Substitutions in a minibinder against an AMP-dependent synthetase/ligase domain

The binder covered a surface made of an exposed strand edge, a neighbouring helical segment and a nearby aromatic patch. This surface belonged to an AMP-dependent synthetase/ligase domain-containing protein from Verrucomicrobiota, possibly represented here by a single domain. All structures and outcomes below were computed, and none was tested by experiment.

Target sequence: MFHRLGDTGYLDADGRLWFCGRKAERVETADGPLYTEQVEPIFNTHADVRRCALIGLGERGRQRPAIVVEPTSWDFVTSSADCRRFARELREIAKRFPHTSGIMLFYFREKFPVDVRHNAKIHRLTLTRWAAEGATGYESDPKR

Starting binder sequence: QRRFDVYVIRPYLSLEEIDKFIEILKKFGSKIEVSVYPIPKGGYLFYARLENVDLSDEEIEELLRELDELVEEIR

Predicted complex (target, then binder):
């Protein structure tokens, strides 16, 4: 019947209908799509997040979701210990909601690349390349 | 008939704006679960689930249109 209805709705793999904005972008995970407008607001409830971006790493249909955070102050992420603490706090937020519960990987960047001609829209492709090309990610539940 | 849940997540809303979203959702079903979380930068995160509805394609389009119109009005 519908996977995408007009510009503002979609049906997920579990049969849920989501209202999303016209500008929603997505990450294509093995467990289905994650949409920026459904995911990013969850993390904006953290006091130390100025803004964030959902990115997908790896091959489409099997991308690993990650959140890139621009913190309100770079002082919060000056050491790897600070970054791991921040990542644990973000992971606790992710676990509160069924659709974000699989997000475990976080990156921190002082300034997001934005398109100044489009109301400072976040340039998510640039963030994805930056993360994939060697930025340090912080996984809250690392393998042992 | 096919039944499903509808989800709406909107950040940075006032309580008055949240009430407006709830009024739209009430037009399309009677079982609404709402969670509201304060956002440190201001306003609230609104997380709503309209439960177990049986809507035609036309009703789904109207619901999405009304929600989108409210989003544009709030801007």
């Amino acid at each position: 019947m519908f996977h995408r209805l007009g510009d503002t709705g979609y049906l997920d793999a579990d049969g849920r209908l989501w209202f999303c904005g016209r500008k929603a972008e997505r990450v294509e995970t093995a467990d289905g799509p994650l949409y920026t407008e459904q995911v990013e607001p969850i993390f904006n409830t953290h006091a130390d997040v100025r803004r964030c971006a959902l990115i997908g790493l790896g091959e489409r249909g099997r991308q690993r979701p990650a959140i890139v955070v621009e913190p309100t102050s770079w002082d919060f992420v000056t050491s790897s210990a600070d970054c791991r603490r921040f990542a644990r706090e973000l992971r606790e937020i992710a676990k509160r909601f069924p659709h974000t519960s699989g997000i475990m990987l976080f990156y921190f960047r002082e300034k997001f690349p934005v398109d100044v001609r489009h109301n400072a829209k976040i340039h998510r492709l640039t963030l994805t390349r930056w993360a994939a090309e060697g930025a340090t990610g912080y996984e809250s539940d690392p393998k042992r | 008939q096919r039944r499903f849940d509808v989800y709406v997540i909107r950040p940075y809303l006032s309580l008055e704006e949240i009430d407006k979203f709830i009024e739209i959702l009430k037009k399309f079903g009677s079982k609404i679960e709402v969670s509201v979380y304060p956002i440190p930068k201001g306003g609230y995160l609104f997380y709503a689930r309209l439960e177990n509805v049986d809507l035609s394609d036309e009703e789904i389009e109207e619901l999405l249109r009304e929600l989108d119109e409210l989003v544009e009005e709030i801007r």

In the starting design, a minibinder of 75 residues, the first strand paired with the target through backbone hydrogen bonds from D5 and Y7 to target L17 and F19. The binder's second helix covered target F19, while its other strands reached target P41, I42, T45 and F97. A script chose the substitutions. Each variant was made from, and compared with, the best design at that point, called the reference.

Trial 1 combined F4→L and Y12→Q. F4, in a loop, had rested against target L17, and Y12, on the first strand, had hydrogen-bonded to target N44. The variant scored far below the reference. No reliable complex was predicted, so the cost of removing either aromatic ring could not be traced.

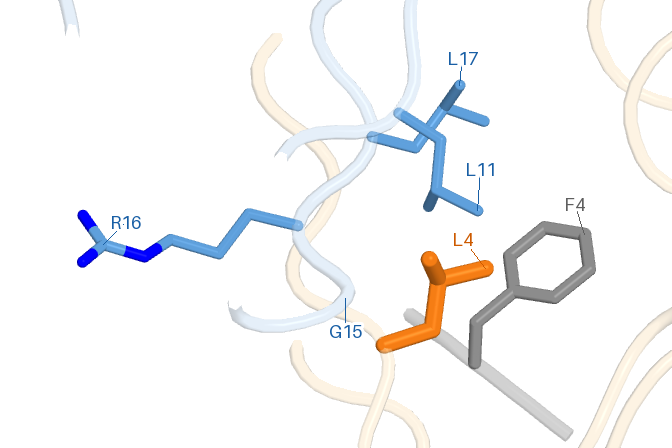
The F4→L substitution near target G15, R16 and L17, with the old side chain in gray, the new one in orange and target residues in blue. Only one of the repeated predictions is pictured each time, with dashes for its possible hydrogen bonds; only those that persist from model to model count as bonds in the text.

Trial 2 made L45→I on the third strand, where leucine had contacted target P41, I42 and T45. The substitution was predicted to be deleterious. Isoleucine kept P41 and I42 but lost T45, and binder P40 lost target A47. Branching closer to the backbone probably suited this patch less well, despite the similar hydrophobicity.

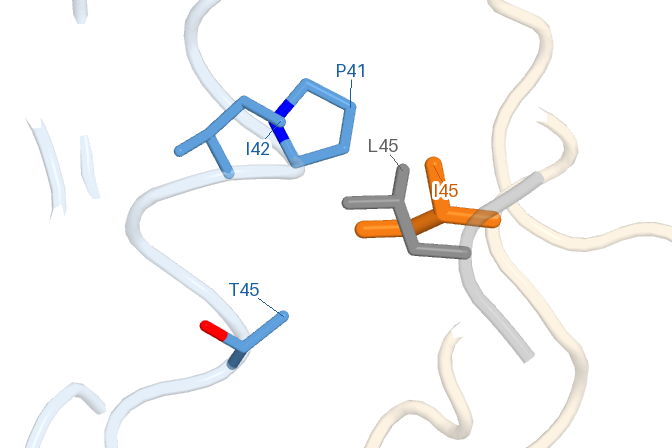
The L45→I substitution with target P41, I42 and T45.

Trial 3 paired P11→M with I39→Y. P11, on the first strand, had lain against target P41, and I39, on the second, had grazed target N44 and T45. The pair was predicted to be severely damaging, and the binder could not be placed with confidence. Two larger side chains may have crowded the target helix.

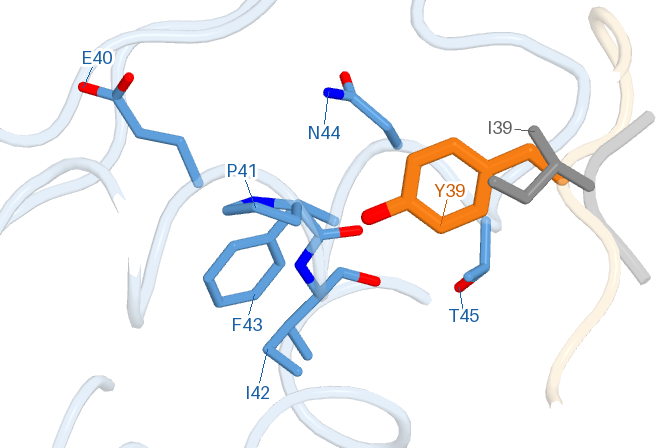
The I39→Y substitution near target N44 and T45, with the variant overlaid on the earlier design's pose.

In trial 4, L64→K replaced a leucine of the second helix that had covered target G9 and F19. The variant was predicted to bind more weakly. Lysine still reached F19 but not G9, and despite some new contacts nearby, binder R10 lost its salt bridge to target E37. A charged side chain was probably a poor match for this nonpolar spot.

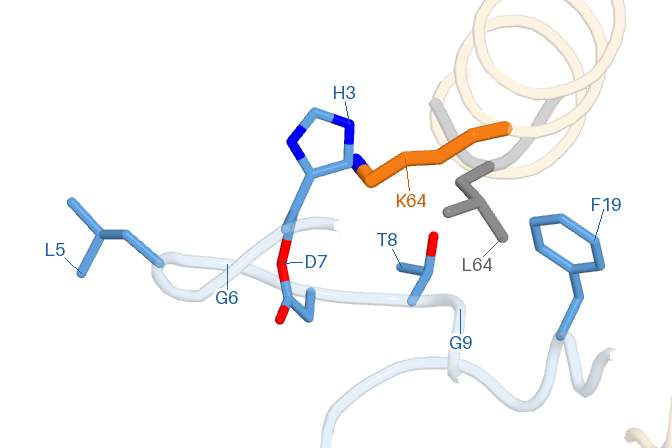
The L64→K substitution with target T8, G9 and F19.

Trial 5 made P11→G, removing the ring that had met target P41. This design scored above the reference and replaced it. Glycine only brushed target E37 and P41, but binder Y12 now lay against P41, I39 met target N44, and R75 formed a salt bridge with E37, although R10 lost target F19 and Y37 lost target R96. A smaller, more flexible residue may have let its neighbours settle against the target helix.

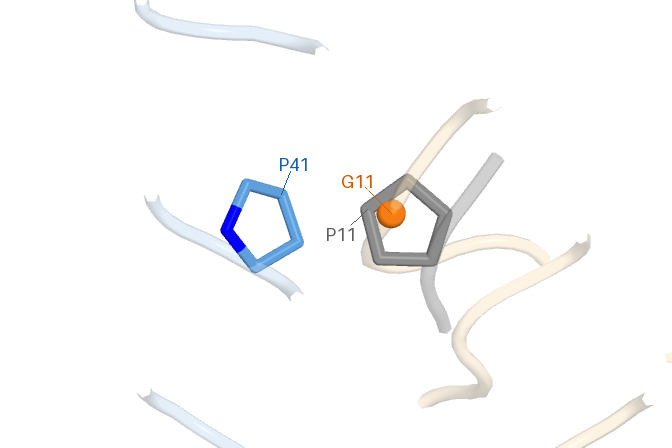
The P11→G substitution beside target P41.

Trial 6 introduced P40→S in a binder loop, where proline had touched target T45 and A47. The change was predicted to be neutral and was not kept. Serine made only glancing contact with target N44, H46, A47 and V49, suggesting that the proline's packing contributed little.

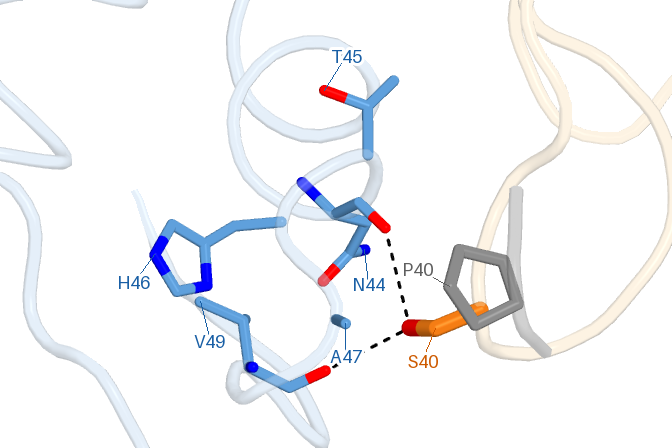
The P40→S substitution with target N44, T45, H46, A47 and V49.

Trial 7 joined R2→D to I9→F. R2, in a loop, had skimmed target L11, whereas I9, on the first strand, had sat against target W18, Q38 and H99. The result was inferior by the score. Aspartate found no lasting partner, and phenylalanine kept Q38 and H99 but exchanged W18 for target I42 and F97. The ring may have been too large to sit beside W18, though the charge reversal could also have contributed.

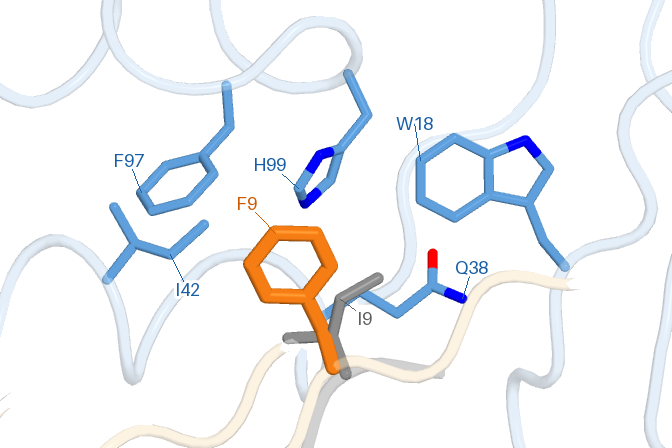
The I9→F substitution with target W18, Q38, I42, F97 and H99.

Trial 8 combined I9→P, at the same site, with D68→Q in the second helix. D68 had contacted target T8 and F19 and formed a salt bridge with target R22. The pair was predicted to be beneficial, and this design became the reference. Proline retained the isoleucine's partners, while glutamine lay against T8 and R22 and hydrogen-bonded to the R22 backbone. Binder E72 took over the salt bridge, R10 regained target F19, and Y47 reached target W18. Either the compact proline or the fuller engagement of R22 could have explained the gain.

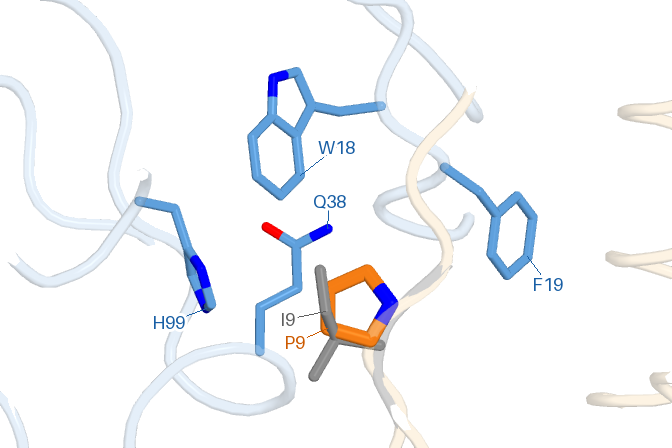
The I9→P substitution with target W18, F19, Q38 and H99.

Trial 9 made F4→E and I60→A. Both original residues had touched target L17, and I60, in the second helix, had also met target L5. Predicted binding was much weaker. Glutamate merely grazed target R16, and alanine scarcely reached either leucine, so together they probably left a hydrophobic patch uncovered.

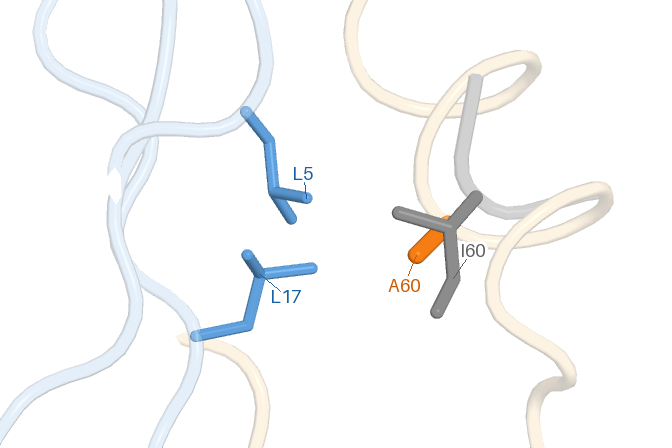
The I60→A substitution with target L5 and L17.

Trial 10 made V6→W in the pairing strand, where valine had leaned on target L17. This was predicted to be highly deleterious, and no credible binding arrangement emerged. The bulky indole probably could not be accommodated while the strands stayed paired.

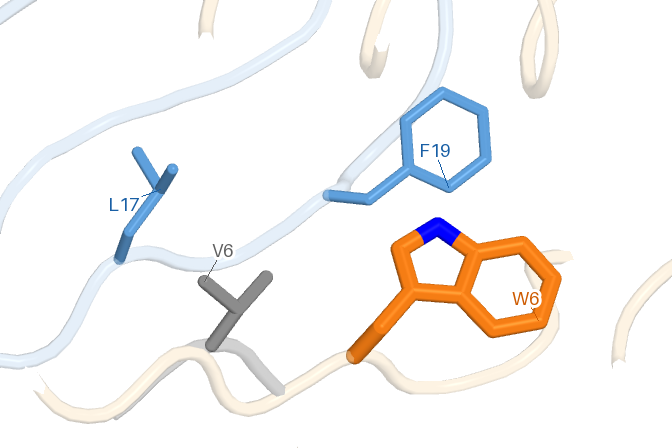
The V6→W substitution near target L17 and F19, with the variant overlaid on the earlier design's pose.

Trial 11 coupled Y12→L with R75→L. Y12 had rested on target P41 and hydrogen-bonded to target N44, while the terminal R75 no longer had a stable partner in this reference. The design scored far below the reference. Neither leucine held a contact with the target, and the loss of the tyrosine's packing and hydrogen bond was a plausible contributor.

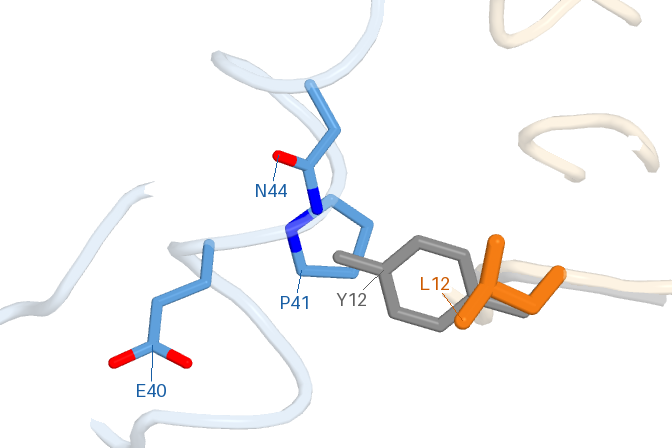
The Y12→L substitution with target E40, P41 and N44.

In trial 12, K41→V accompanied L64→Q. K41, in a loop, had lain along target R50, and L64 had contacted target L5, G9 and F19. The combination was predicted to be strongly damaging. Valine hardly reached R50. Glutamine hydrogen-bonded to target T8 and the L5 backbone but gave up the leucine's packing, and binder Q68 lost its hold on target R22. As with lysine, a polar residue at position 64 seemed a poor exchange, although the valine may have shared the cost.

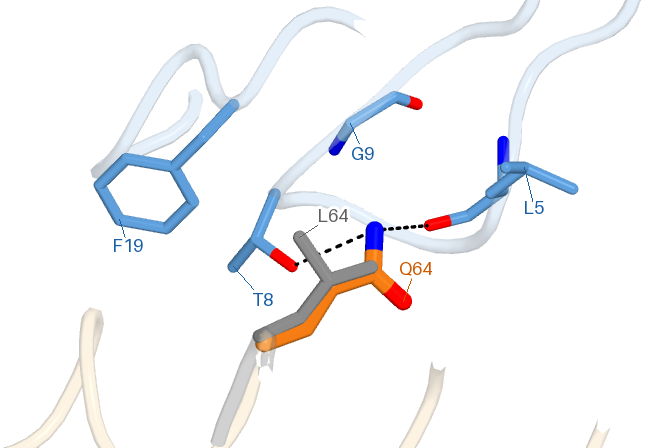
The L64→Q substitution with target L5, T8, G9 and F19.

Trial 13 made R75→L alone, at the terminal position that lacked a stable partner. The variant scored below the reference. Leucine likewise made no lasting contact, so the contacts did not explain the decline. The larger fall in trial 11 suggested that Y12→L had carried a cost of its own.

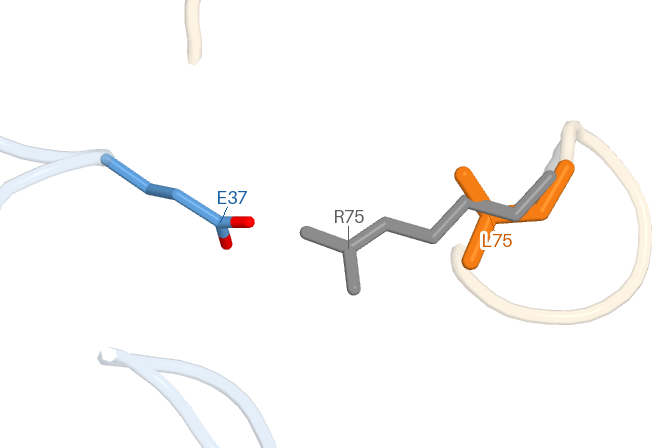
The R75→L substitution with target E37.

Trial 14 combined V6→A and P9→D in the first strand. V6 had touched target L17, and P9 target W18, Q38 and H99. The variant was predicted to bind far more weakly. In a changed pose, alanine lost its contact and aspartate only brushed target C20 and E37. Shortening one nonpolar side chain and charging another probably undermined the strand's seating.

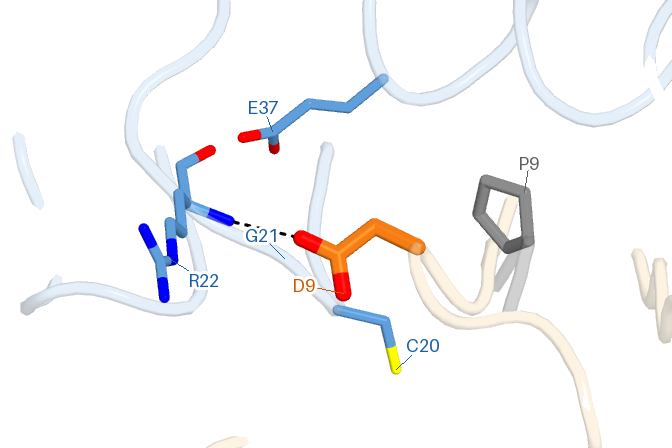
The P9→D substitution near target C20, G21, R22 and E37, with the earlier binder overlaid on the new pose.

Trial 15 paired Y7→W with Q68→A. Y7 had lain against target R16 and W18 while its backbone bonded to the target strand, and Q68 had engaged target T8 and R22. By the score, this design was greatly inferior. Tryptophan preserved the tyrosine's interactions and added target P98, but alanine kept only T8, and the salt bridge from binder E72 to R22 disappeared. Releasing R22 was a likely cause, though the larger ring could not be excluded.

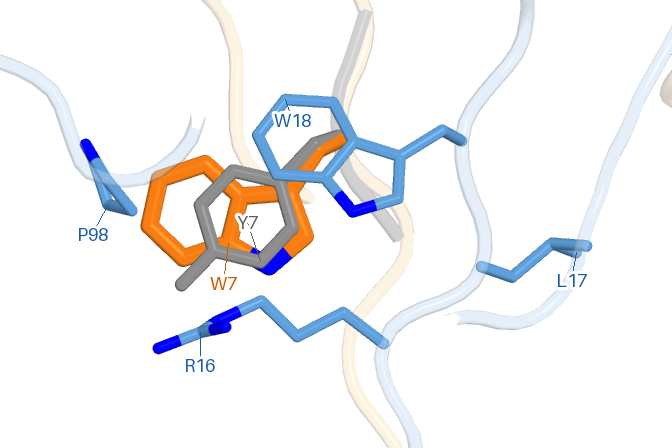
The Y7→W substitution with target R16, L17, W18 and P98.

Trial 16 made L67→V in the second helix, where leucine had contacted target F19. The substitution was predicted to be very damaging. Valine still touched F19, and binder Q68 now did too, so the contacts offered little explanation. The shorter, β-branched residue may have packed less snugly or destabilized the helix.

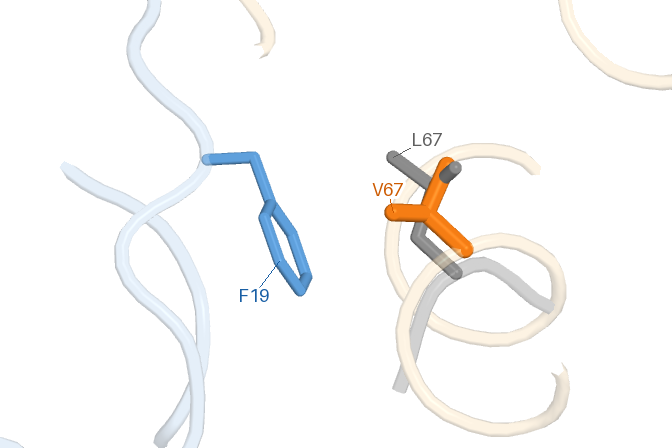
The L67→V substitution beside target F19.

Trial 17 brought together Y37→R and L67→F. Y37, on the second strand, had rested against target F97, and L67 against target F19. The variant fell far below the reference in score and yielded no dependable complex. A charge beside F97 or extra bulk beside F19 might each have been responsible.

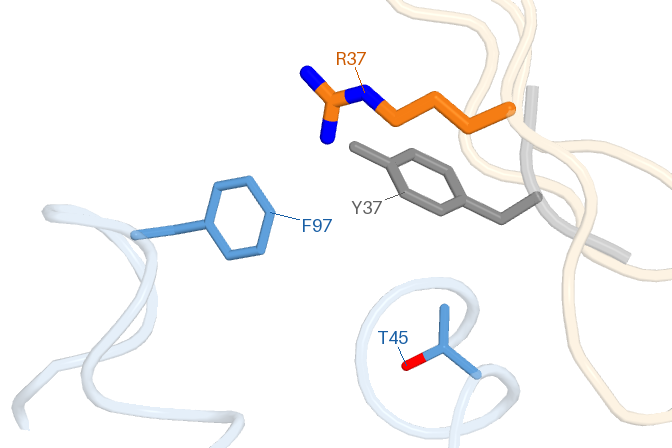
The Y37→R substitution with target T45 and F97.

Trial 18 made P9→Y and Q68→E, at the positions facing target W18, Q38 and H99 and target T8 and R22, respectively. Much weaker binding was predicted. Glutamate kept the glutamine's contacts, and tyrosine added target I42 and F97 to those of proline, but binder Y47 lost target W18 and H99. The large ring may have displaced Y47, although an effect of the added charge remained possible.

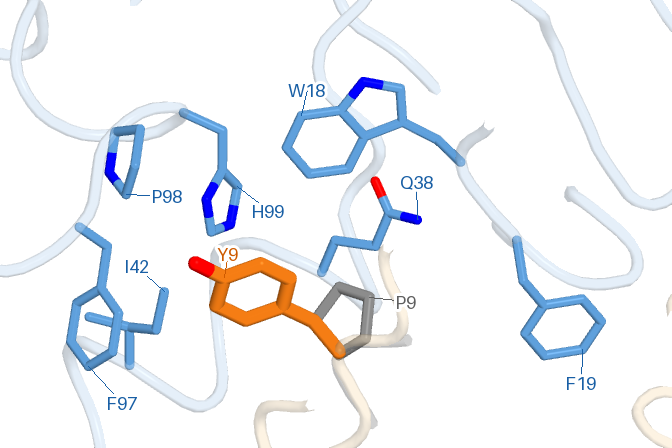
The P9→Y substitution with target W18, Q38, I42, F97 and H99.

Trial 19 combined K41→R and Y47→F. K41 had lain along target R50, and Y47, on the third strand, had met target W18, F97 and H99. The pair was predicted to be advantageous, and the variant became the reference. Arginine stayed against R50 despite their like charges. Phenylalanine retained the tyrosine's partners and added target P98, while binder L45 gained F97 and P9 lost H99. Removing the hydroxyl may have suited this aromatic patch, but neither substitution was tested alone.

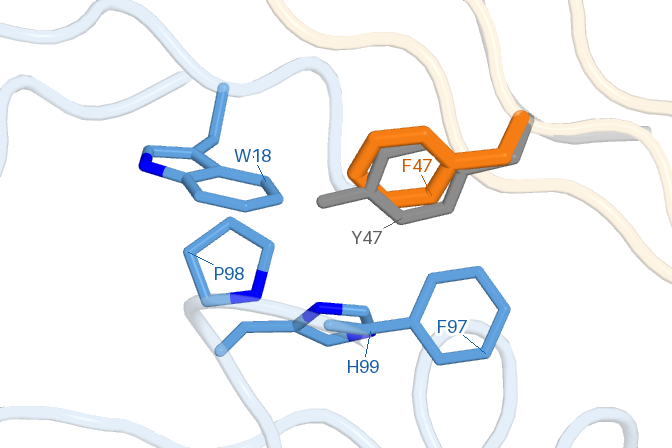
The Y47→F substitution with target W18, F97, P98 and H99.

The design from trial 19 was the best overall. It carried I9→P, P11→G, K41→R, Y47→F and D68→Q, had a confidently predicted interface, and scored far above the starting design.

Final binder sequence: QRRFDVYVPRGYLSLEEIDKFIEILKKFGSKIEVSVYPIPRGGYLFFARLENVDLSDEEIEELLRELQELVEEIR

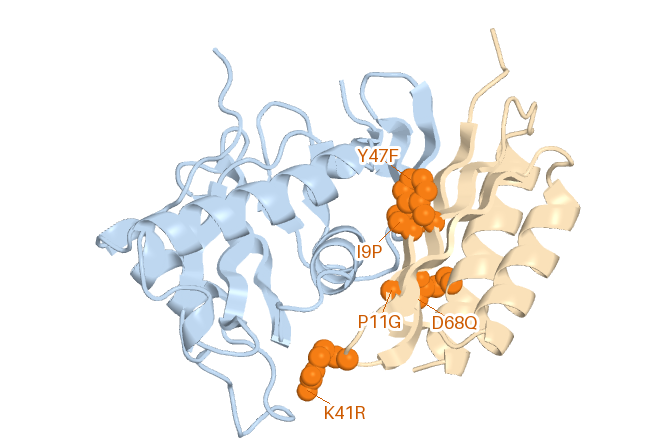
The final complex, with the target in pale blue, the binder in pale orange and the side chains that differ from the start as orange spheres.

Taken together, the predictions favored a binder whose residues 5 and 7 paired with the target strand, surrounded by closely fitting nonpolar side chains. F4, V6 and I60 covered target L17, and V8, L64, L67 and V71 covered target F19. Tryptophan at position 6, lysine at 64 and valine at 67 were each disfavored alone. Along the target helix, the predictions favored glycine at 11, tyrosine at 12 and leucine over isoleucine at 45, while position 40 tolerated serine.

With less certainty, because these substitutions came in pairs, the predictions favored a compact nonpolar residue at 9 and phenylalanine at 47 against target W18, arginine at 41 beside target R50, and glutamine at 68 holding target R22 alongside binder E72. The best design also kept Y37 against target F97, R10 paired with target E37, and R75, preferred to leucine for no evident reason. The changes to avoid were those that added bulk or charge at position 9, stripped the nonpolar cover from target L17 and F19, or gave up the hydrogen bonds to target N44 and R22.